Editing a minibinder against an archaeal ACT domain protein

The target is a CASTOR ACT domain-containing protein from Archaeoglobus, possibly one domain of it. The site spans a helix, a neighbouring strand and nearby loops, which a 94-residue minibinder meets mainly with its fourth helix and its only strand.

Target sequence: MKAKLHPEKFAVVKTDEIPKDFFAIVKLSEITAVVPEGALTNLKVKEAEYGFRLITFDVDLSFDTVGFISKISRALAEANIPILVYSSYHTDHILIKEDFVEGAIETLRNIGFLIEEG

Starting binder: GEEERRKRRLRRVIEEAFEEMRDFPELDGLRREALELVESGRLEEVLPEIQEYAERYRAAARRSGRARIILADLAAFASAAARVLGVEFIFFVQ

Folding the sequences together gives this model.
Amino acid sequence: MKAKLHPEKFAVVKTDEIPKDFFAIVKLSEITAVVPEGALTNLKVKEAEYGFRLITFDVDLSFDTVGFISKISRALAEANIPILVYSSYHTDHILIKEDFVEGAIETLRNIGFLIEEG
Amino acid sequence: GEEERRKRRLRRVIEEAFEEMRDFPELDGLRREALELVESGRLEEVLPEIQEYAERYRAAARRSGRARIILADLAAFASAAARVLGVEFIFFVQ
Repeated sequence: MKAKLHPEKFAVVKTDEIPKDFFAIVKLSEITAVVPEGALTNLKVKEAEYGFRLITFDVDLSFDTVGFISKISRALAEANIPILVYSSYHTDHILIKEDFVEGAIETLRNIGFLIEEG
Repeated sequence: GEEERRKRRLRRVIEEAFEEMRDFPELDGLRREALELVESGRLEEVLPEIQEYAERYRAAARRSGRARIILADLAAFASAAARVLGVEFIFFVQ
């Protein structure tokens, strides 16, 4: 099982405008966006949390059961590593605060992931 | 048709999620409510319902391993449900 740790840092922001540069955007009552930290210079935000790293899981639709993300989510929760889960159409991603990344990588490796660092 | 196929898949997701969450009887209301939404054809309301339950545990997750596991399992439930419904979704697990 493969996963990619993205080299960039990301912020999770709440905003009223669509960022020009984003990794993910989800609109409920307001916009929540996952944005590279370098892209925040010209974005007006209501709230922001900084210092996230992003892991994307290399899965296909045959792994779209509850058991796949539950295995990941439970392992990280048991290790006391808080995460944010982003479910895109084709795969799942997690965001992890920088201070927890080393522990998260170790946890994921222990449950069978090969982590590619970029 | 397509809606009946989606109902069957979402019902299966609910059953799988609650097998994972079998140790958390405090979530039985969510199981019942989610199944009722599916049976009545209100499929798009399943994700908001999961999110509402998750909010009940977010503060507790800072202090409780049980609440953290509940949030992890709700995240998995929401992810699988979002995929059946063809929507993107962000879920906080703390």

All structures and changes in binding described here are computed, not measured. Each step edits the template, the best design so far, and its edits are kept only if it improves on that template.

The first step is Ser79Gln + Phe92Ile. Ser79, in the binder's fourth helix, hydrogen-bonds to target Ser87 and Asp92, and Phe92, in its strand, lies against target Leu84. The modelled interface deteriorates. Ile92 still meets Leu84, but Gln79 trades both hydrogen bonds for packing, perhaps because it is too long for this spot.

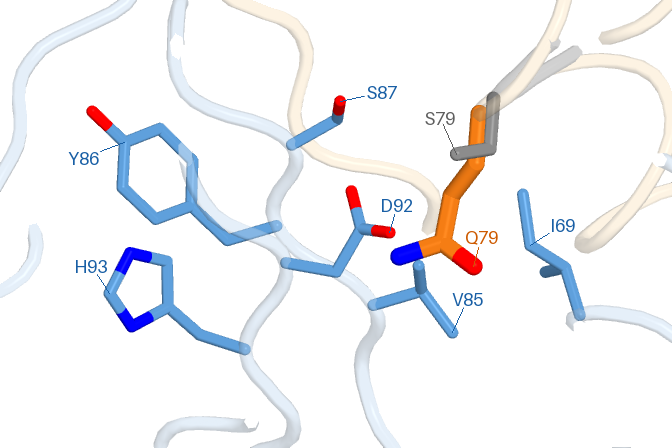
Ser79Gln near target Ile69, Ser87 and Asp92, with the old side chain gray, the new one orange and target residues blue. Each close-up shows one of several predicted models, with close polar atoms joined by dashes; the description keeps to bonds found in a majority of the models.

Ile69Leu + Phe89Ala changes a helix residue resting on target Arg74 and Glu78, and a strand residue whose backbone pairs with target Ser87. Predicted affinity falls. The pairing survives, but Leu69 only grazes the target, and alanine may support the strand less well.

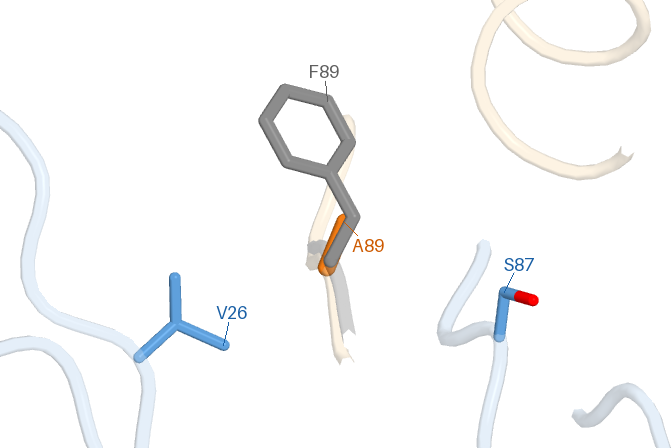
Phe89Ala beside target Val26 and Ser87.

Ile90Val + Phe91Val shrinks two strand residues: Ile90 sits against target Val26, Leu84 and Tyr86, and Phe91 pairs its backbone with target Val85. The design comes out far behind in the prediction. Those contacts persist, although binder Arg83 loses a hydrogen bond. Smaller side chains may fill the interface less completely.

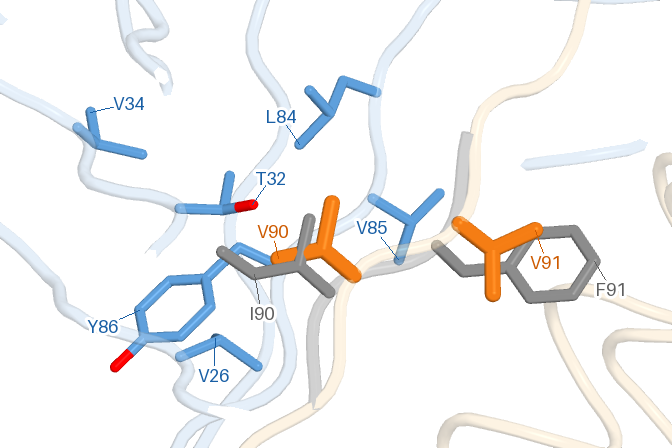
Ile90Val + Phe91Val among target Val26, Leu84, Val85 and Tyr86.

Ile69Leu + Phe89Ile returns to the residues facing target Arg74, Glu78 and Ser87. The modelled interface improves, and this becomes the template. Leu69 meets Glu78, and binder Glu88 gains a hydrogen bond to the backbone of target Tyr89. Only position 89 differs from the second step, so isoleucine outperforms alanine there, plausibly because its larger side chain favors a strand.

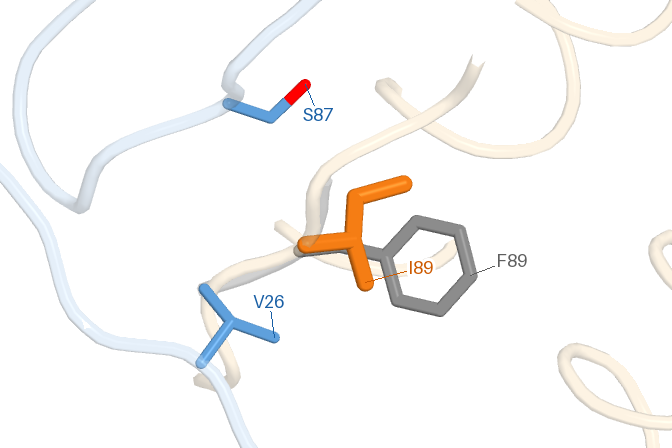
Phe89Ile beside target Val26 and Ser87.

Next comes Ala80Gly + Arg83Phe, in the fourth helix. Ala80 touches target Val66, while Arg83 lies along target Leu61, bonds to the backbone of Ser88 and Thr91, and forms a salt bridge with Asp92. Predicted affinity falls sharply. Phe83 reaches Leu61 but cannot replace those polar links, and glycine, which makes little contact, may also loosen the helix.

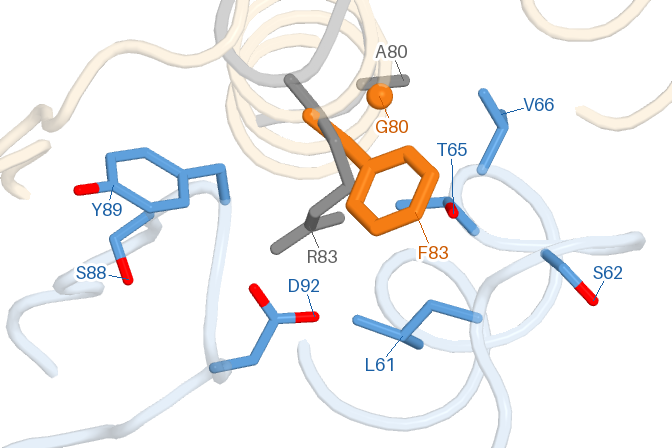
Ala80Gly + Arg83Phe near target Leu61, Val66 and Asp92.

In Arg68Lys + Glu88Trp, the old helix arginine hydrogen-bonds to target Asn80, and the old loop glutamate to target Tyr86 and the Tyr89 backbone. The modelled interface deteriorates badly. The binder can no longer be placed reliably, so its contacts offer no explanation, though a bulky ring could be hard to accommodate in this loop.

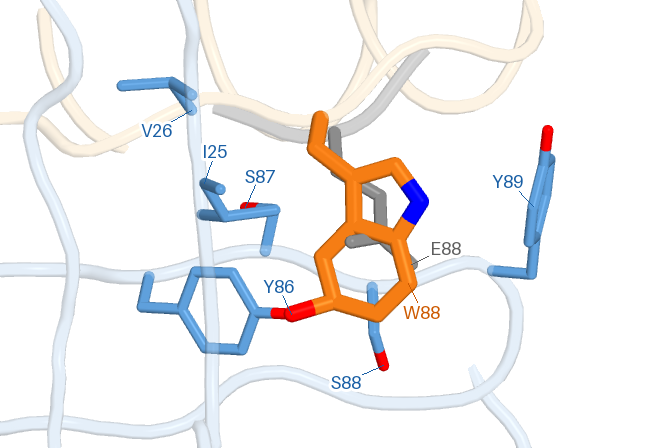
Glu88Trp near target Tyr86, Ser88 and Tyr89.

Phe24His + Arg83Tyr replaces a loop residue that brushes target Arg74 and the arginine bridging to target Asp92. This pair lands far behind in the prediction. His24 finds no lasting partner, and Tyr83 merely leans on target Tyr89. Both aromatic replacements at 83 forfeit the salt bridge and backbone bonds, a likely shared cause.

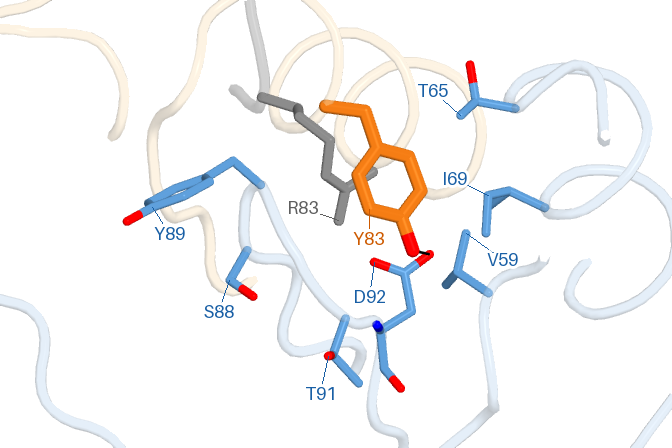
Arg83Tyr near target Tyr89, Thr91 and Asp92.

Gly65Leu + Glu88Asp alters a helix glycine with no stable target contact and the glutamate bonded to target Tyr86 and Tyr89. Predicted affinity rises, and both edits enter the template. Leu65 reaches target Glu78, Asp88 keeps the Tyr86 bond while giving up Tyr89, and binder Arg68 gains a bond to the backbone of target Ala77. Added packing and a steadier helix may contribute, but neither edit is tested alone.

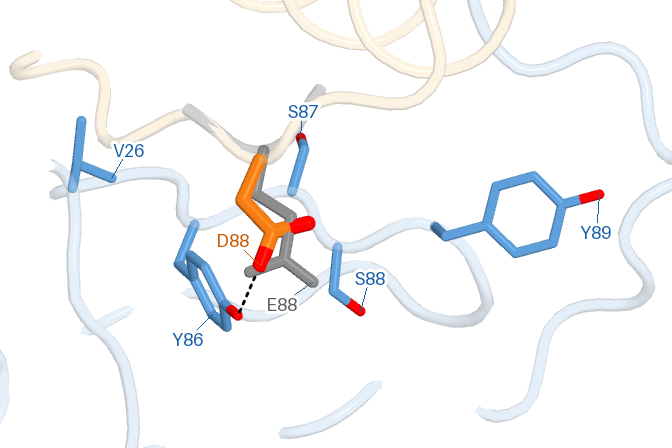
Glu88Asp near target Tyr86, Ser88 and Tyr89.

With Leu69Phe + Phe92Leu, the outgoing residues rest on target Arg74 and Leu84, respectively. The design comes out behind in the prediction. Leu92 keeps its partner, and Phe69 spreads onto target Ala77 and Glu78, but binder Leu65 loses Glu78. The ring may displace its neighbour's contact.

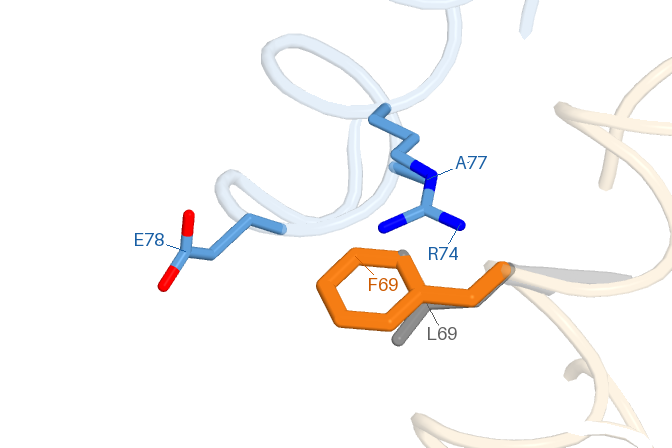
Leu69Phe against target Arg74, Ala77 and Glu78.

Ser79Ala + Ile89Val trims the serine bonded to target Ser87 and Asp92 and the isoleucine paired with Ser87. Predicted affinity is essentially unchanged, so the template stays. Val89 keeps the pairing, while binder Arg83 picks up a bond to Ser87, possibly offsetting those that alanine cannot make.

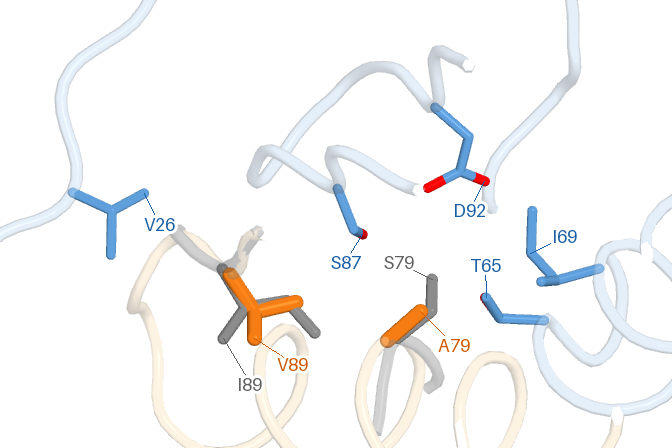
Ser79Ala + Ile89Val near target Ile69, Ser87 and Asp92.

Ser79Arg + Ile89Phe enlarges the same two neighbours of target Ser87. The modelled interface deteriorates. Yet Arg79 forms a salt bridge with target Asp92 and bonds to the backbone of Phe63 and Thr65, while Phe89 stays paired. These contacts do not explain the result, though fitting a long side chain at 79 may carry a cost.

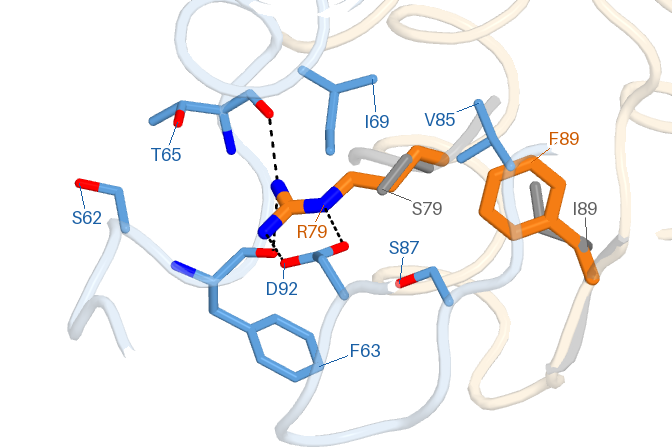
Ser79Arg + Ile89Phe near target Phe63, Thr65, Ser87 and Asp92.

Ala75Leu + Val87Ala edits two lightly engaged residues, helix Ala75 near target Ile69 and Val85, and loop Val87 near target Ser87. Predicted affinity falls. Leu75 settles against Val85, Ala87 remains peripheral, and binder Ala80 loses target Thr65. The helix may have shifted, but the cause is unclear.

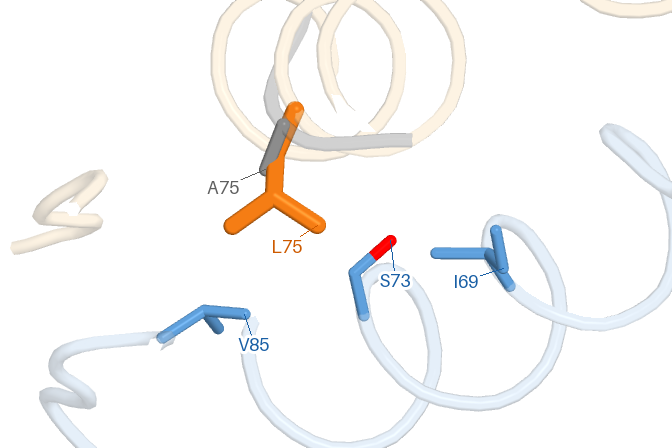
Ala75Leu near target Ile69, Ser73 and Val85.

In Gln51Glu + Phe92Arg, the glutamine lies in the third helix without a lasting target contact, and the phenylalanine covers target Leu84. The design comes out ahead in the prediction and becomes the template. Arg92 keeps Leu84 and adds a salt bridge with target Glu49, although binder Ser79 loses its bond to target Asp92. Arginine's greasy stem and charged tip probably suit this spot, but Glu51, still unengaged, could help indirectly.

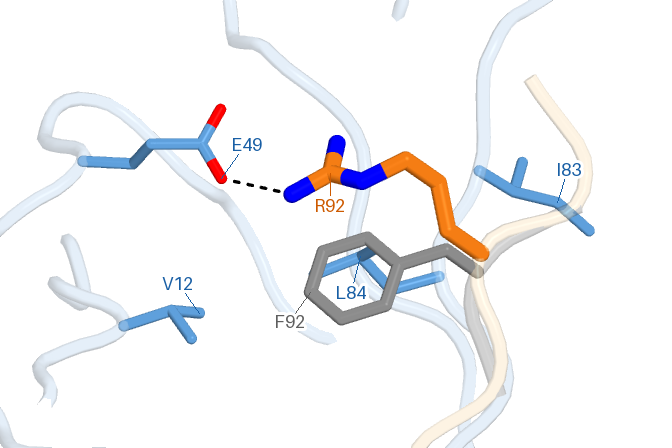
Phe92Arg near target Glu49 and Leu84.

Ile89Phe + Ile90Leu changes the strand where it pairs with target Ser87 and meets Val26, Leu84 and Tyr86. The modelled interface holds about level, and the template stands. The pairing remains, and Leu90 retains all but Val26, suggesting that a hydrophobic residue of similar size can serve.

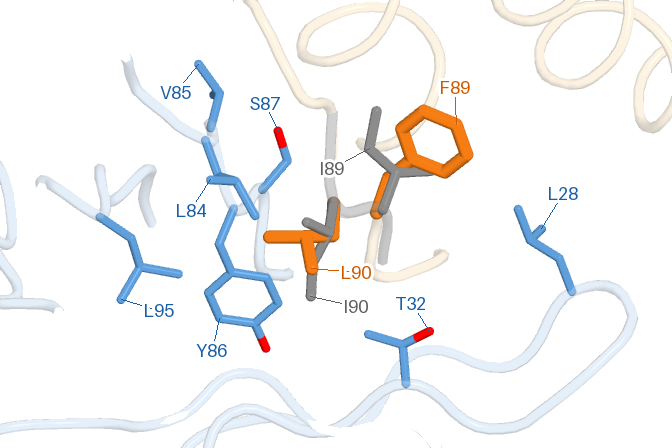
Ile89Phe + Ile90Leu near target Leu84, Tyr86 and Ser87.

Ala72Gln + Ser79Thr enlarges two helix residues, one nestled against target Ser73 and Arg74, the other bonded to target Ser87. Predicted affinity falls steeply. Gln72 bonds to Ser73 but leaves Arg74, and Thr79 touches Ser87 without bonding. Extra bulk at either position may keep the helix from seating closely.

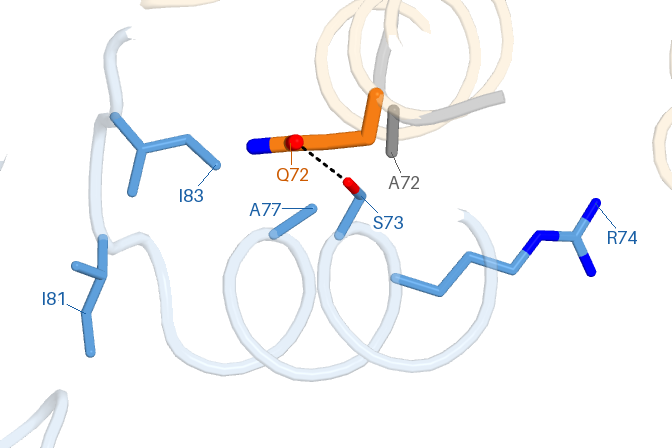
Ala72Gln near target Ser73, Arg74 and Ala77.

Arg68Leu + Val87Leu replaces the arginine bonded to target Asn80 and the Ala77 backbone, along with the valine skimming target Ser87. The pair ends up behind in the prediction. Leu68 meets only Ala77, Leu87 adds little, and binder Leu65 and Gln94 lose contacts, which may be part of the cost.

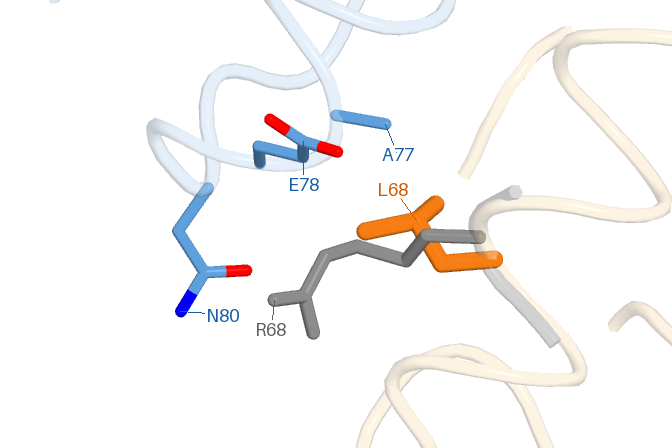
Arg68Leu near target Ala77, Glu78 and Asn80.

Arg68Ser + Ile89Tyr changes the same arginine and the strand residue paired with target Ser87. Predicted affinity hardly moves, and the template is retained. Ser68 makes little contact, Tyr89 stays paired, and binder Ala72 and Ser79 gain hydrogen bonds. Arginine's bonds thus seem dispensable here, so their loss alone may not explain the previous step.

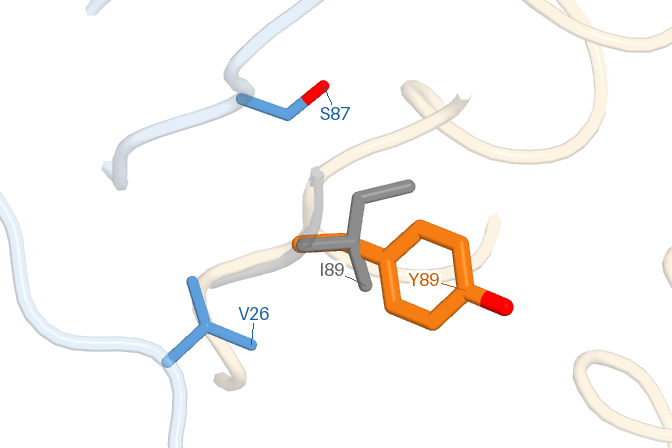
Ile89Tyr beside target Val26 and Ser87.

The best design carries Gln51Glu + Gly65Leu + Ile69Leu + Glu88Asp + Phe89Ile + Phe92Arg. It comes out far ahead of the start in the prediction, with a confidently modelled interface.

Final binder: GEEERRKRRLRRVIEEAFEEMRDFPELDGLRREALELVESGRLEEVLPEIEEYAERYRAAARRSLRARLILADLAAFASAAARVLGVDIIFRVQ

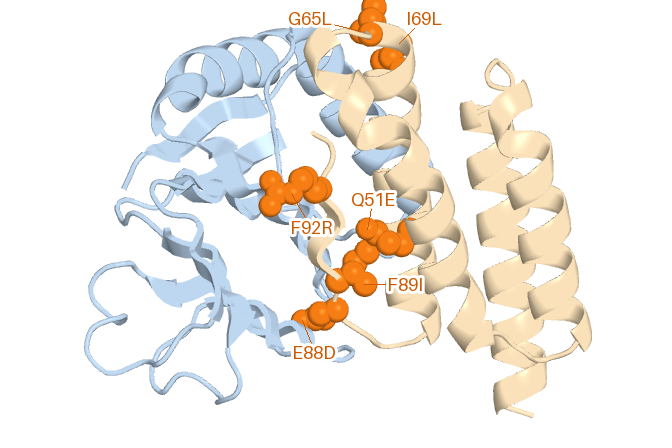
The final complex, with the target pale blue, the binder pale orange and side chains that differ from the start as orange spheres.

Because edits came in pairs, most single-residue preferences are inferences. The predictions favor a binder strand whose backbone at 89, 91 and 93 pairs with target Ser87, Val85 and Ile83. Position 89 accepts branched or aromatic residues, with isoleucine ahead of alanine. Isoleucine or leucine suits 90, against target Leu84 and Tyr86, and arginine suits 92, within reach of target Glu49. In the preceding loop, an acidic residue at 88 bonds to target Tyr86.

Along the binder's helix, the predictions favor arginine at 83 for target Asp92 and the nearby backbone, leucine at 65 and 69 against target Glu78 and Arg74, and small residues at 72 and 79. They argue against aromatics at 83, tryptophan at 88, phenylalanine at 69, anything larger than serine at 79, and shrinking 90 and 91 together.